Mutating a minibinder against a Marinobacter lipoprotein component

The target is the ABC-type transport auxiliary lipoprotein component domain-containing protein from Marinobacter.

Target sequence: MDLGTDGAPTVLPQTHNASLRVETPLASAPFDGSRILIKPTPYEFQAIREARWRDTAPIMIRDHVISHVRTSQAFRNAIVDTSPANAELTLVSELTAFHVMHQNSKLHVIIRLHTELVQNNQRESICVHNWNIMEPVADSQQESIVQGFSKAANRLGNDLTGWMAECVEQSHKAAQN

Starting binder: SRIRALLDFLRNSEPSPDEVFYSWIALERLERNYERYSEREKEELEEAYEVLFNLHMEQQEEERRRR

Predicted complex (target, then binder):
Amino acid sequence: MDLGTDGAPTVLPQTHNASLRVETPLASAPFDGSRILIKPTPYEFQAIREARWRDTAPIMIRDHVISHVRTSQAFRNAIVDTSPANAELTLVSELTAFHVMHQNSKLHVIIRLHTELVQNNQRESICVHNWNIMEPVADSQQESIVQGFSKAANRLGNDLTGWMAECVEQSHKAAQN
Amino acid sequence: SRIRALLDFLRNSEPSPDEVFYSWIALERLERNYERYSEREKEELEEAYEVLFNLHMEQQEEERRRR
Repeated sequence: MDLGTDGAPTVLPQTHNASLRVETPLASAPFDGSRILIKPTPYEFQAIREARWRDTAPIMIRDHVISHVRTSQAFRNAIVDTSPANAELTLVSELTAFHVMHQNSKLHVIIRLHTELVQNNQRESICVHNWNIMEPVADSQQESIVQGFSKAANRLGNDLTGWMAECVEQSHKAAQN
Repeated sequence: SRIRALLDFLRNSEPSPDEVFYSWIALERLERNYERYSEREKEELEEAYEVLFNLHMEQQEEERRRR
């Protein structure tokens, strides 16, 4: 299973002349695995039988964000954290939810991600944001669940990319004071 | 109890989006002790999930209208 491309990334009007390193989100169990998780009650997680993500949730988020940023043209380039190349900026994050939740007789996809954009040469965090995405799911079928994750991830990718671009613009203006 | 304190906070403080974000994390940590909770505490946990879910949904709807 893969997050897919349910929705096109937004191409931004300005390309910032900086490279971006996207680090794999920090995560702990149960969100550091490749099982599709459902929270059927307030006190437990369950994995869907016979279905797995292609990679672990942190890796899928990392790769999805990189693909979204590259398509948006917001930065000169984007590189994965395993690349030996230098970057001016680093996106650091923590994934604290990546699951389906049953509440009020409906299913919802939940993605919770804490993000920090760091300017590497100054070793300084220039922006911080918490992403708390909730996306309704049409029914309990696996295809509907995967589509829900794809919609949630597309919304996250667009908002996160726009946020990073705005953060860099604001940081640039503050430095010109 | 810590569950009761969180529930009181959610009801009385009109929490910000960040406070809702961290409230989810706090609630999920509290649930790890579910088997040790009294029946009253289990009921409070389920109530907290419902309250927090509704706050989160309302905040997300408000954010969409502002865009």

All structures and outcomes here are computed predictions, not laboratory measurements.

The first candidate makes the binder mutations Y34A and F53M, which are expected to hurt relative to the starting reference. Ala34 still meets target Tyr43, but Met53 gives up the phenylalanine's contacts with target Asn104 and His108. Hydrogen bonds to target Pro42 and Asn104 also disappear, and new contacts around Pro42 and Tyr43 apparently do not compensate.

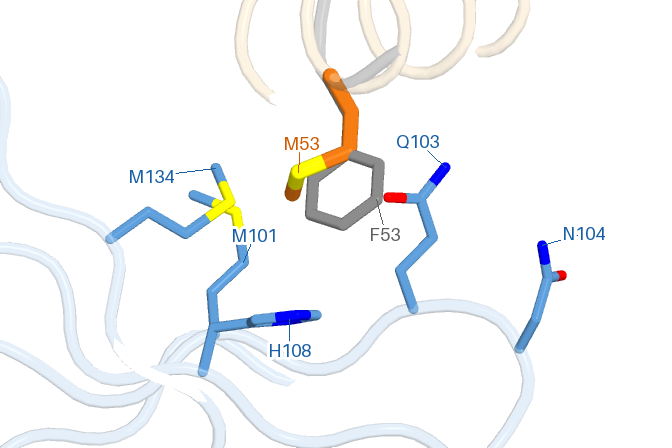
F53M, with the old side chain gray, the new one orange, and target Met101, Gln103, Asn104, His108 and Met134 blue. In every panel, a dashed line is a polar contact in that particular model; the discussion ignores those that don't recur across predictions.

Y49I with R64E is expected to help, and this candidate becomes the reference. Binder Arg64 sits near the like charge of target Arg155, whereas Glu64 forms a salt bridge with it. Ile49 still touches target Pro42 but loses the tyrosine's hydrogen bond there and its packing against Lys39 and Met101. Better charge pairing may outweigh those losses, though neither mutation is tested alone.

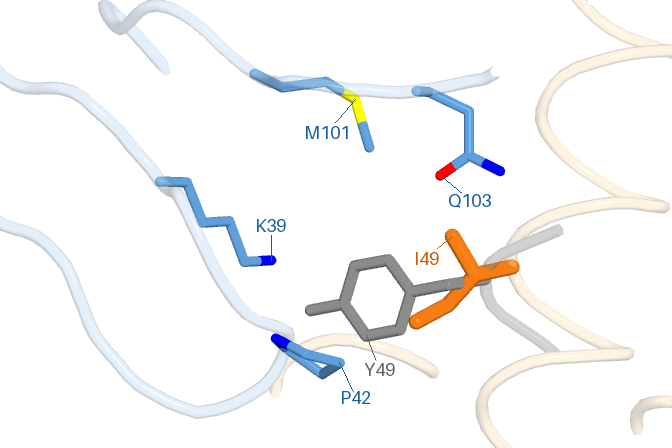
Y49I beside target Lys39, Pro42, Met101 and Gln103.

Next come E31D and E64H, expected to hurt badly. In the reference, binder Glu31 and Glu64 pair with target Lys39 and Arg155. The candidate cannot be placed reliably, so its contacts are unknown, but a shorter aspartate and a mostly neutral histidine could weaken both salt bridges.

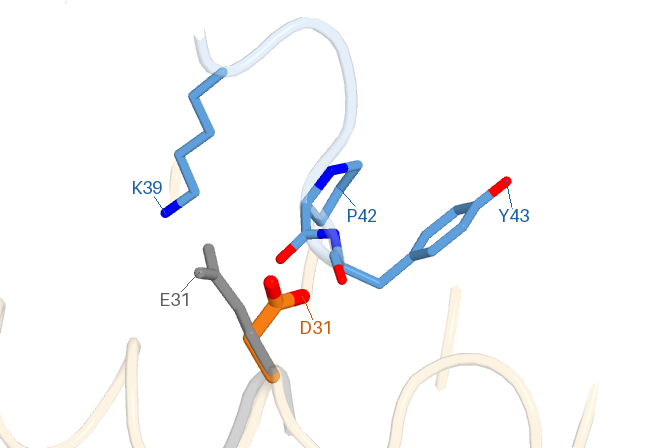
E31D overlaid on the reference pose, near target Lys39, Pro42 and Tyr43.

Combining Y34F and I49H is expected to help, and both are carried forward. His49 keeps the contact with target Pro42, reaches Met101 and hydrogen-bonds to Gln103, so a compact polar ring seems to suit this mixed surface. Phe34 loses target Pro42 but stays against Tyr43, which binder Glu31 and Glu46 now also touch.

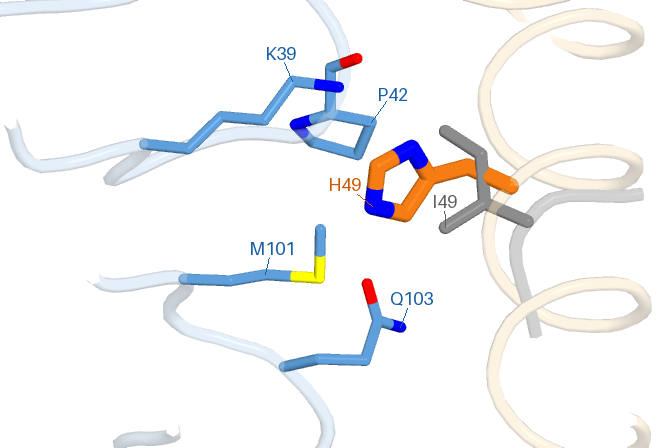
I49H among target Lys39, Pro42, Met101 and Gln103.

F34Y with H56Q is expected to make little difference, so the reference stands. Either ring at binder position 34 lies against target Tyr43. Gln56 preserves the histidine's backbone hydrogen bond to target Asn132 and its packing against Asn132 and Met134. It adds a bond to the Asn132 side chain, while binder Glu46 leaves target Tyr43.

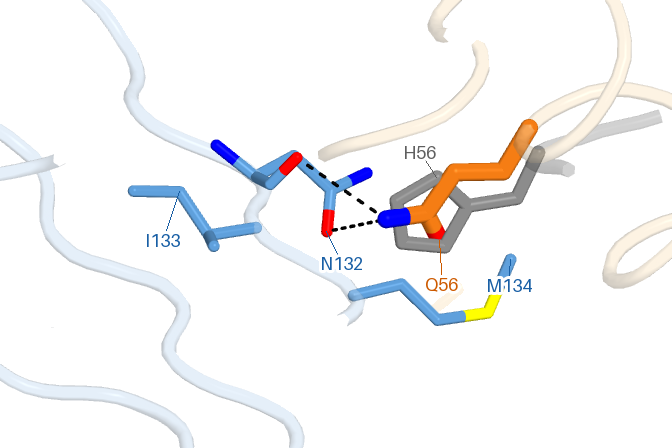
H56Q with target Asn132, Ile133 and Met134.

The pair D18S and N54T is expected to hurt considerably. Ser18 hydrogen-bonds to target Asn130 as the aspartate does, but Thr54 loses the asparagine's bond to target Asn104, perhaps for lack of reach. That modest change does not readily explain so large an effect.

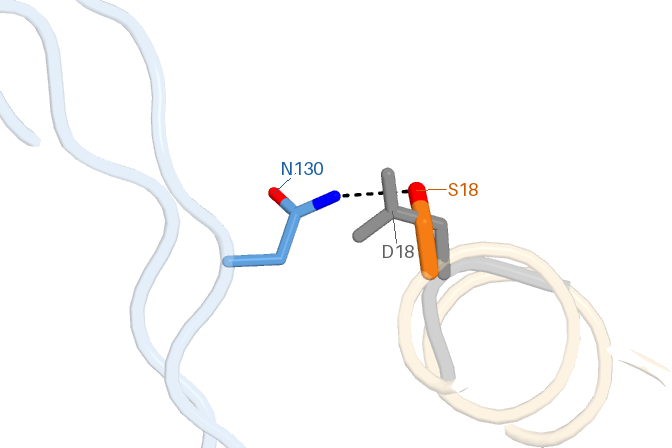
D18S next to target Asn130.

Together, V20F and E64R are expected to hurt severely. Binder position 20 only grazes target Asn132 with either side chain. Arg64 replaces the salt bridge to target Arg155 with a probable repulsion. Some packing against target Asn132, Tyr43 and Met101 is lost as well, so charge may be only part of the cause.

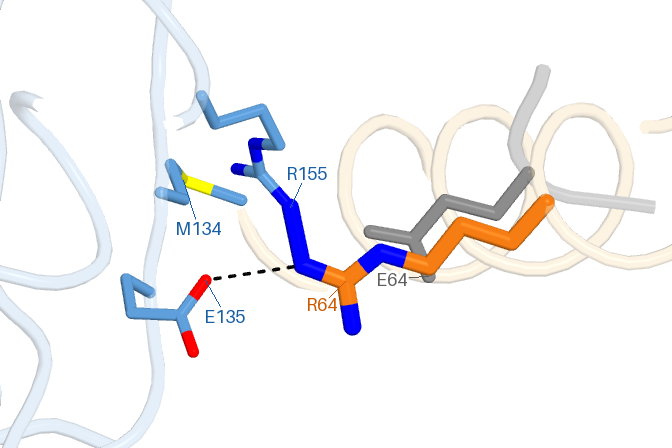
E64R near target Met134, Glu135 and Arg155.

The next candidate carries I25L and H56R, which are expected to hurt. Leu25 still rests on target Thr96, and Arg56 retains the histidine's contacts with target Asn132 and Met134. Binder Phe21 loses target Asn132, while binder Gln60 gains a hydrogen bond to target Arg155. These contacts offer no clear explanation.

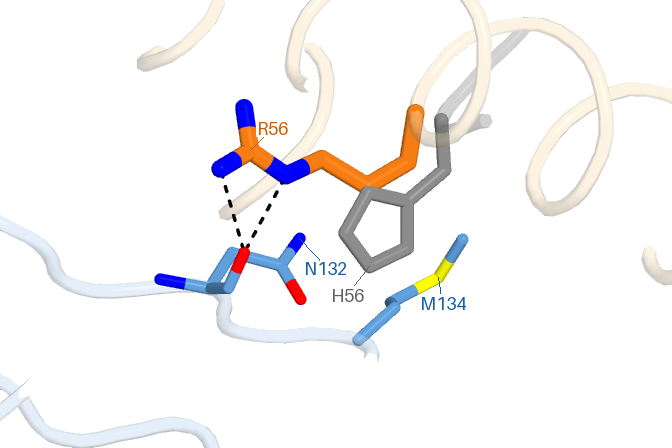
H56R beside target Asn132 and Met134.

Introducing E28L and N54H is expected to hurt. Binder position 28 trades a salt bridge with target Arg112 for hydrophobic contact with target Phe31 and Phe45. His54 merely brushes target Asn104, to which the asparagine hydrogen-bonds. The added packing seems not to repay the lost polar interactions.

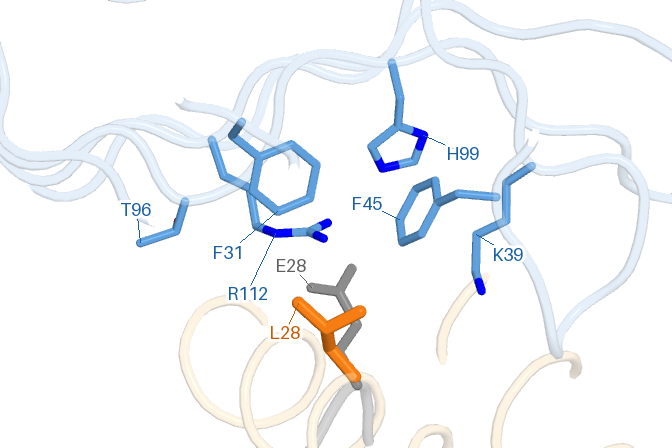
E28L among target residues including Phe31, Phe45 and Arg112.

F21W plus N54E is expected to hurt. Binder Phe21 lies across target strand residues Arg112 to His114 and Asn130 to Asn132. Tryptophan reaches target Thr96 and bonds to the Trp131 backbone, but stops packing against Leu113 and Trp131, suggesting a poorer fit. Binder Tyr22 loses its hydrogen bond to target Asn130, and Glu54 loses target Asn104.

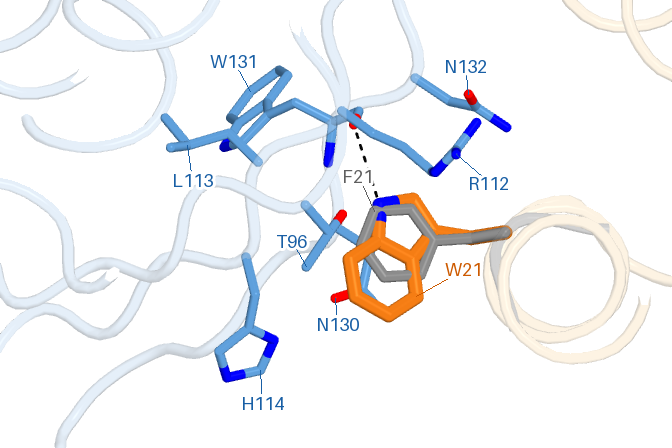
F21W with target Thr96, Arg112 to His114, and Asn130 to Asn132.

When I25L is paired with Q60R, the mutations are expected to hurt greatly. In the reference, binder Ile25 meets target Thr96, and binder Gln60 lies against target Met134 and bonds to its backbone. No dependable pose emerges for the candidate, so repulsion between the new arginine and nearby target Arg155 is only a possibility.

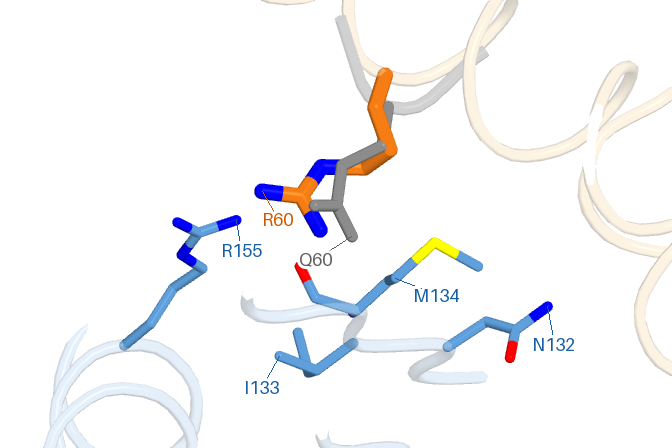
Q60R superimposed on the reference pose, with target Asn132, Ile133, Met134 and Arg155.

L45F and E50D are expected to help, giving a new reference. Where the leucine touches only target Tyr43, binder Phe45 covers Pro42 too. Asp50 turns the glutamate's marginal contact with target Gln103 into a hydrogen bond, and binder Glu31 gains one to the backbone of target Glu44. The broader ring and the shorter acid may both contribute.

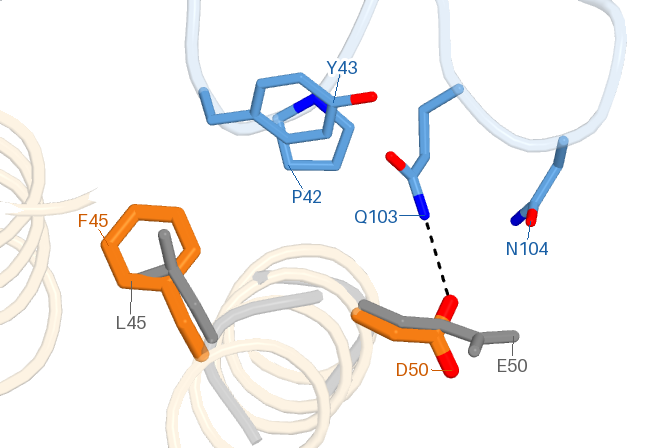
L45F and E50D with target Pro42, Tyr43, Gln103 and Asn104.

Against this reference, H49Y with H56R is expected to hurt sharply. The replaced histidines hydrogen-bond to target Gln103 and Asn132, respectively. Larger side chains may fit these sites poorly, but the candidate's placement is too uncertain to show new contacts.

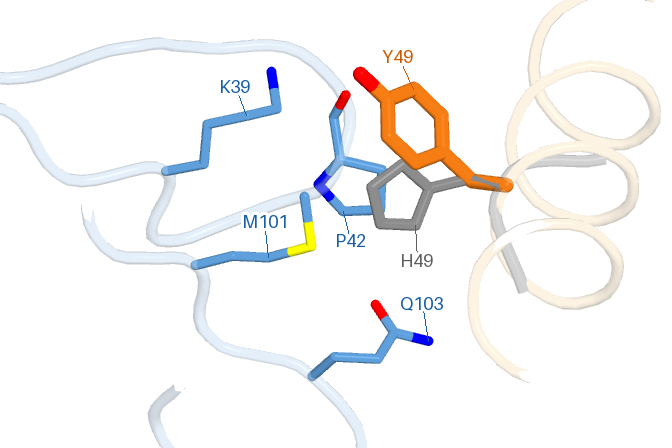
H49Y laid over the reference pose, near target Lys39, Pro42, Met101 and Gln103.

F45L and H49Y restore starting residues and are expected to hurt substantially. Leu45 loses target Pro42 and scarcely reaches Tyr43. Tyr49 gains target Lys39 but lacks the histidine's hydrogen bond to Gln103, and binder Glu31 loses its bond to target Glu44. The hold on this target loop appears looser.

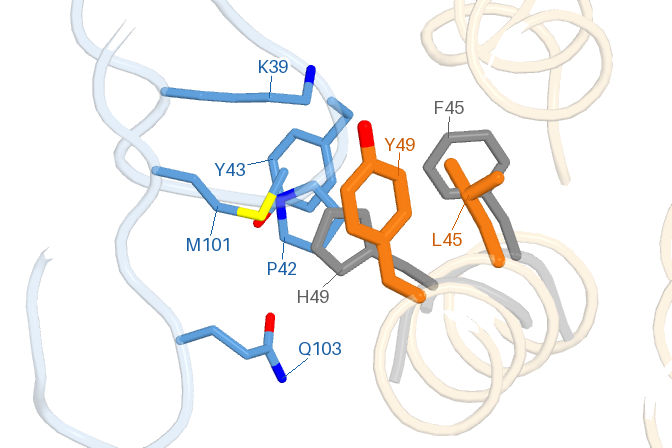
H49Y and F45L beside target Lys39, Pro42, Tyr43, Met101 and Gln103.

Another candidate joins F34M to R67Y, a combination expected to hurt badly. Binder Phe34 packs against target Tyr43, and binder Arg67 forms a salt bridge with target Asp159, but neither replacement keeps a stable contact. Losing either the aromatic packing or the charge pair could matter.

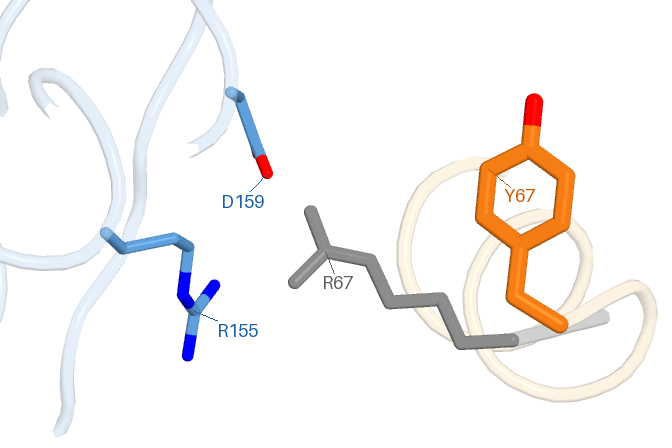
R67Y near target Arg155 and Asp159.

H49Y alongside E64R is expected to hurt heavily. Tyr49 packs broadly against target Lys39, Pro42, Met101 and Gln103, yet lacks the histidine's hydrogen bond. Arg64 gives up the salt bridge to target Arg155 and finds no lasting partner. Wider packing again seems a poor substitute for matched polar groups.

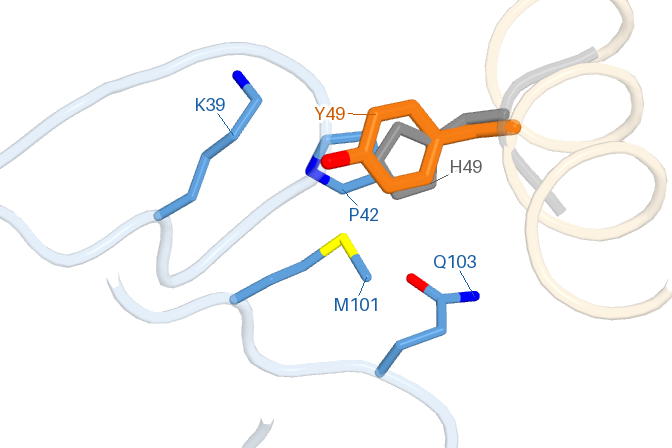
H49Y with target Lys39, Pro42, Met101 and Gln103.

The mutations F21N and Y22T are expected to hurt severely. Asn21 exchanges the phenylalanine's broad strand packing for a hydrogen bond to the backbone of target Asn130, while Thr22 loses the tyrosine's hold on that residue. Binder Trp24 and Ile25 change partners, suggesting that the helix shifts without these rings.

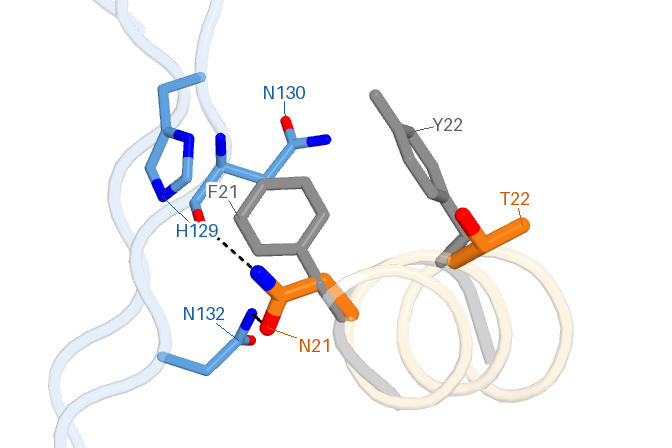
F21N and Y22T near target His129, Asn130 and Asn132, with the old binder overlaid on the new pose.

Adding hydroxyl groups through F21Y and F34Y is expected to hurt greatly. Tyr21 hydrogen-bonds to target Thr96 but loses Leu113, His114 and Trp131, while Tyr34 stays on target Tyr43. Since F34Y also appears in the earlier neutral pair, position 21 is the likelier cause, though it is not isolated.

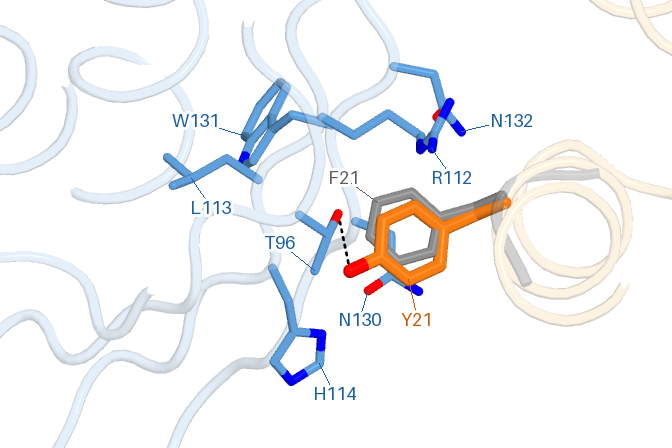
F21Y among target Thr96, Arg112 to His114, and Asn130 to Asn132.

The best design carries Y34F, L45F, Y49H, E50D and R64E. Together they are expected to help greatly relative to the start, and the interface is predicted with confidence.

Final binder: SRIRALLDFLRNSEPSPDEVFYSWIALERLERNFERYSEREKEEFEEAHDVLFNLHMEQQEEEERRR

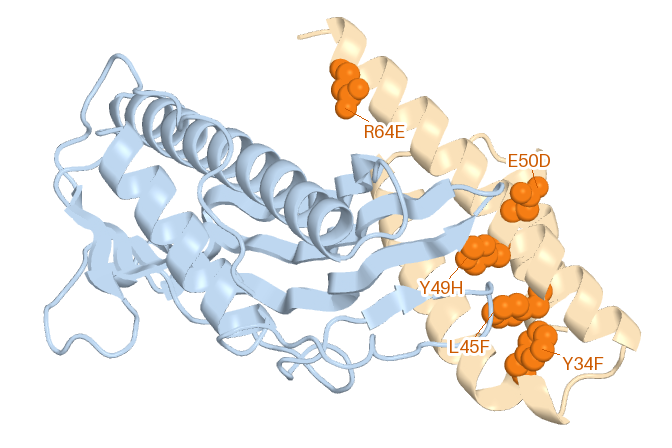
The final complex, with the target pale blue, the binder pale orange and side chains that differ from the start as orange spheres.

The predictions favor a binder that covers the target's strands and neighboring loops with rings and matches the surrounding charges, although paired mutations make each positional preference an inference. On the strands, they favor binder Phe21 over tryptophan, tyrosine or asparagine, supported by Tyr22, Trp24 and Ile25. Target Pro42 and Tyr43 suit aromatic residues at binder positions 34 and 45. Around target Met101 and Gln103, the preference is for binder Phe53 with compact hydrogen-bonding partners, His49 and Asp50. The target backbone at Asn132 and Met134 suits histidine or glutamine at binder position 56 and glutamine at 60.

The favored charges are binder Glu28, Glu31 and Glu64 opposite target Arg112, Lys39 and Arg155, respectively, and binder Arg67 opposite target Asp159. The predictions argue against arginine at binder positions 56, 60 and 64, tyrosine at 49, and giving up a salt bridge merely to add packing.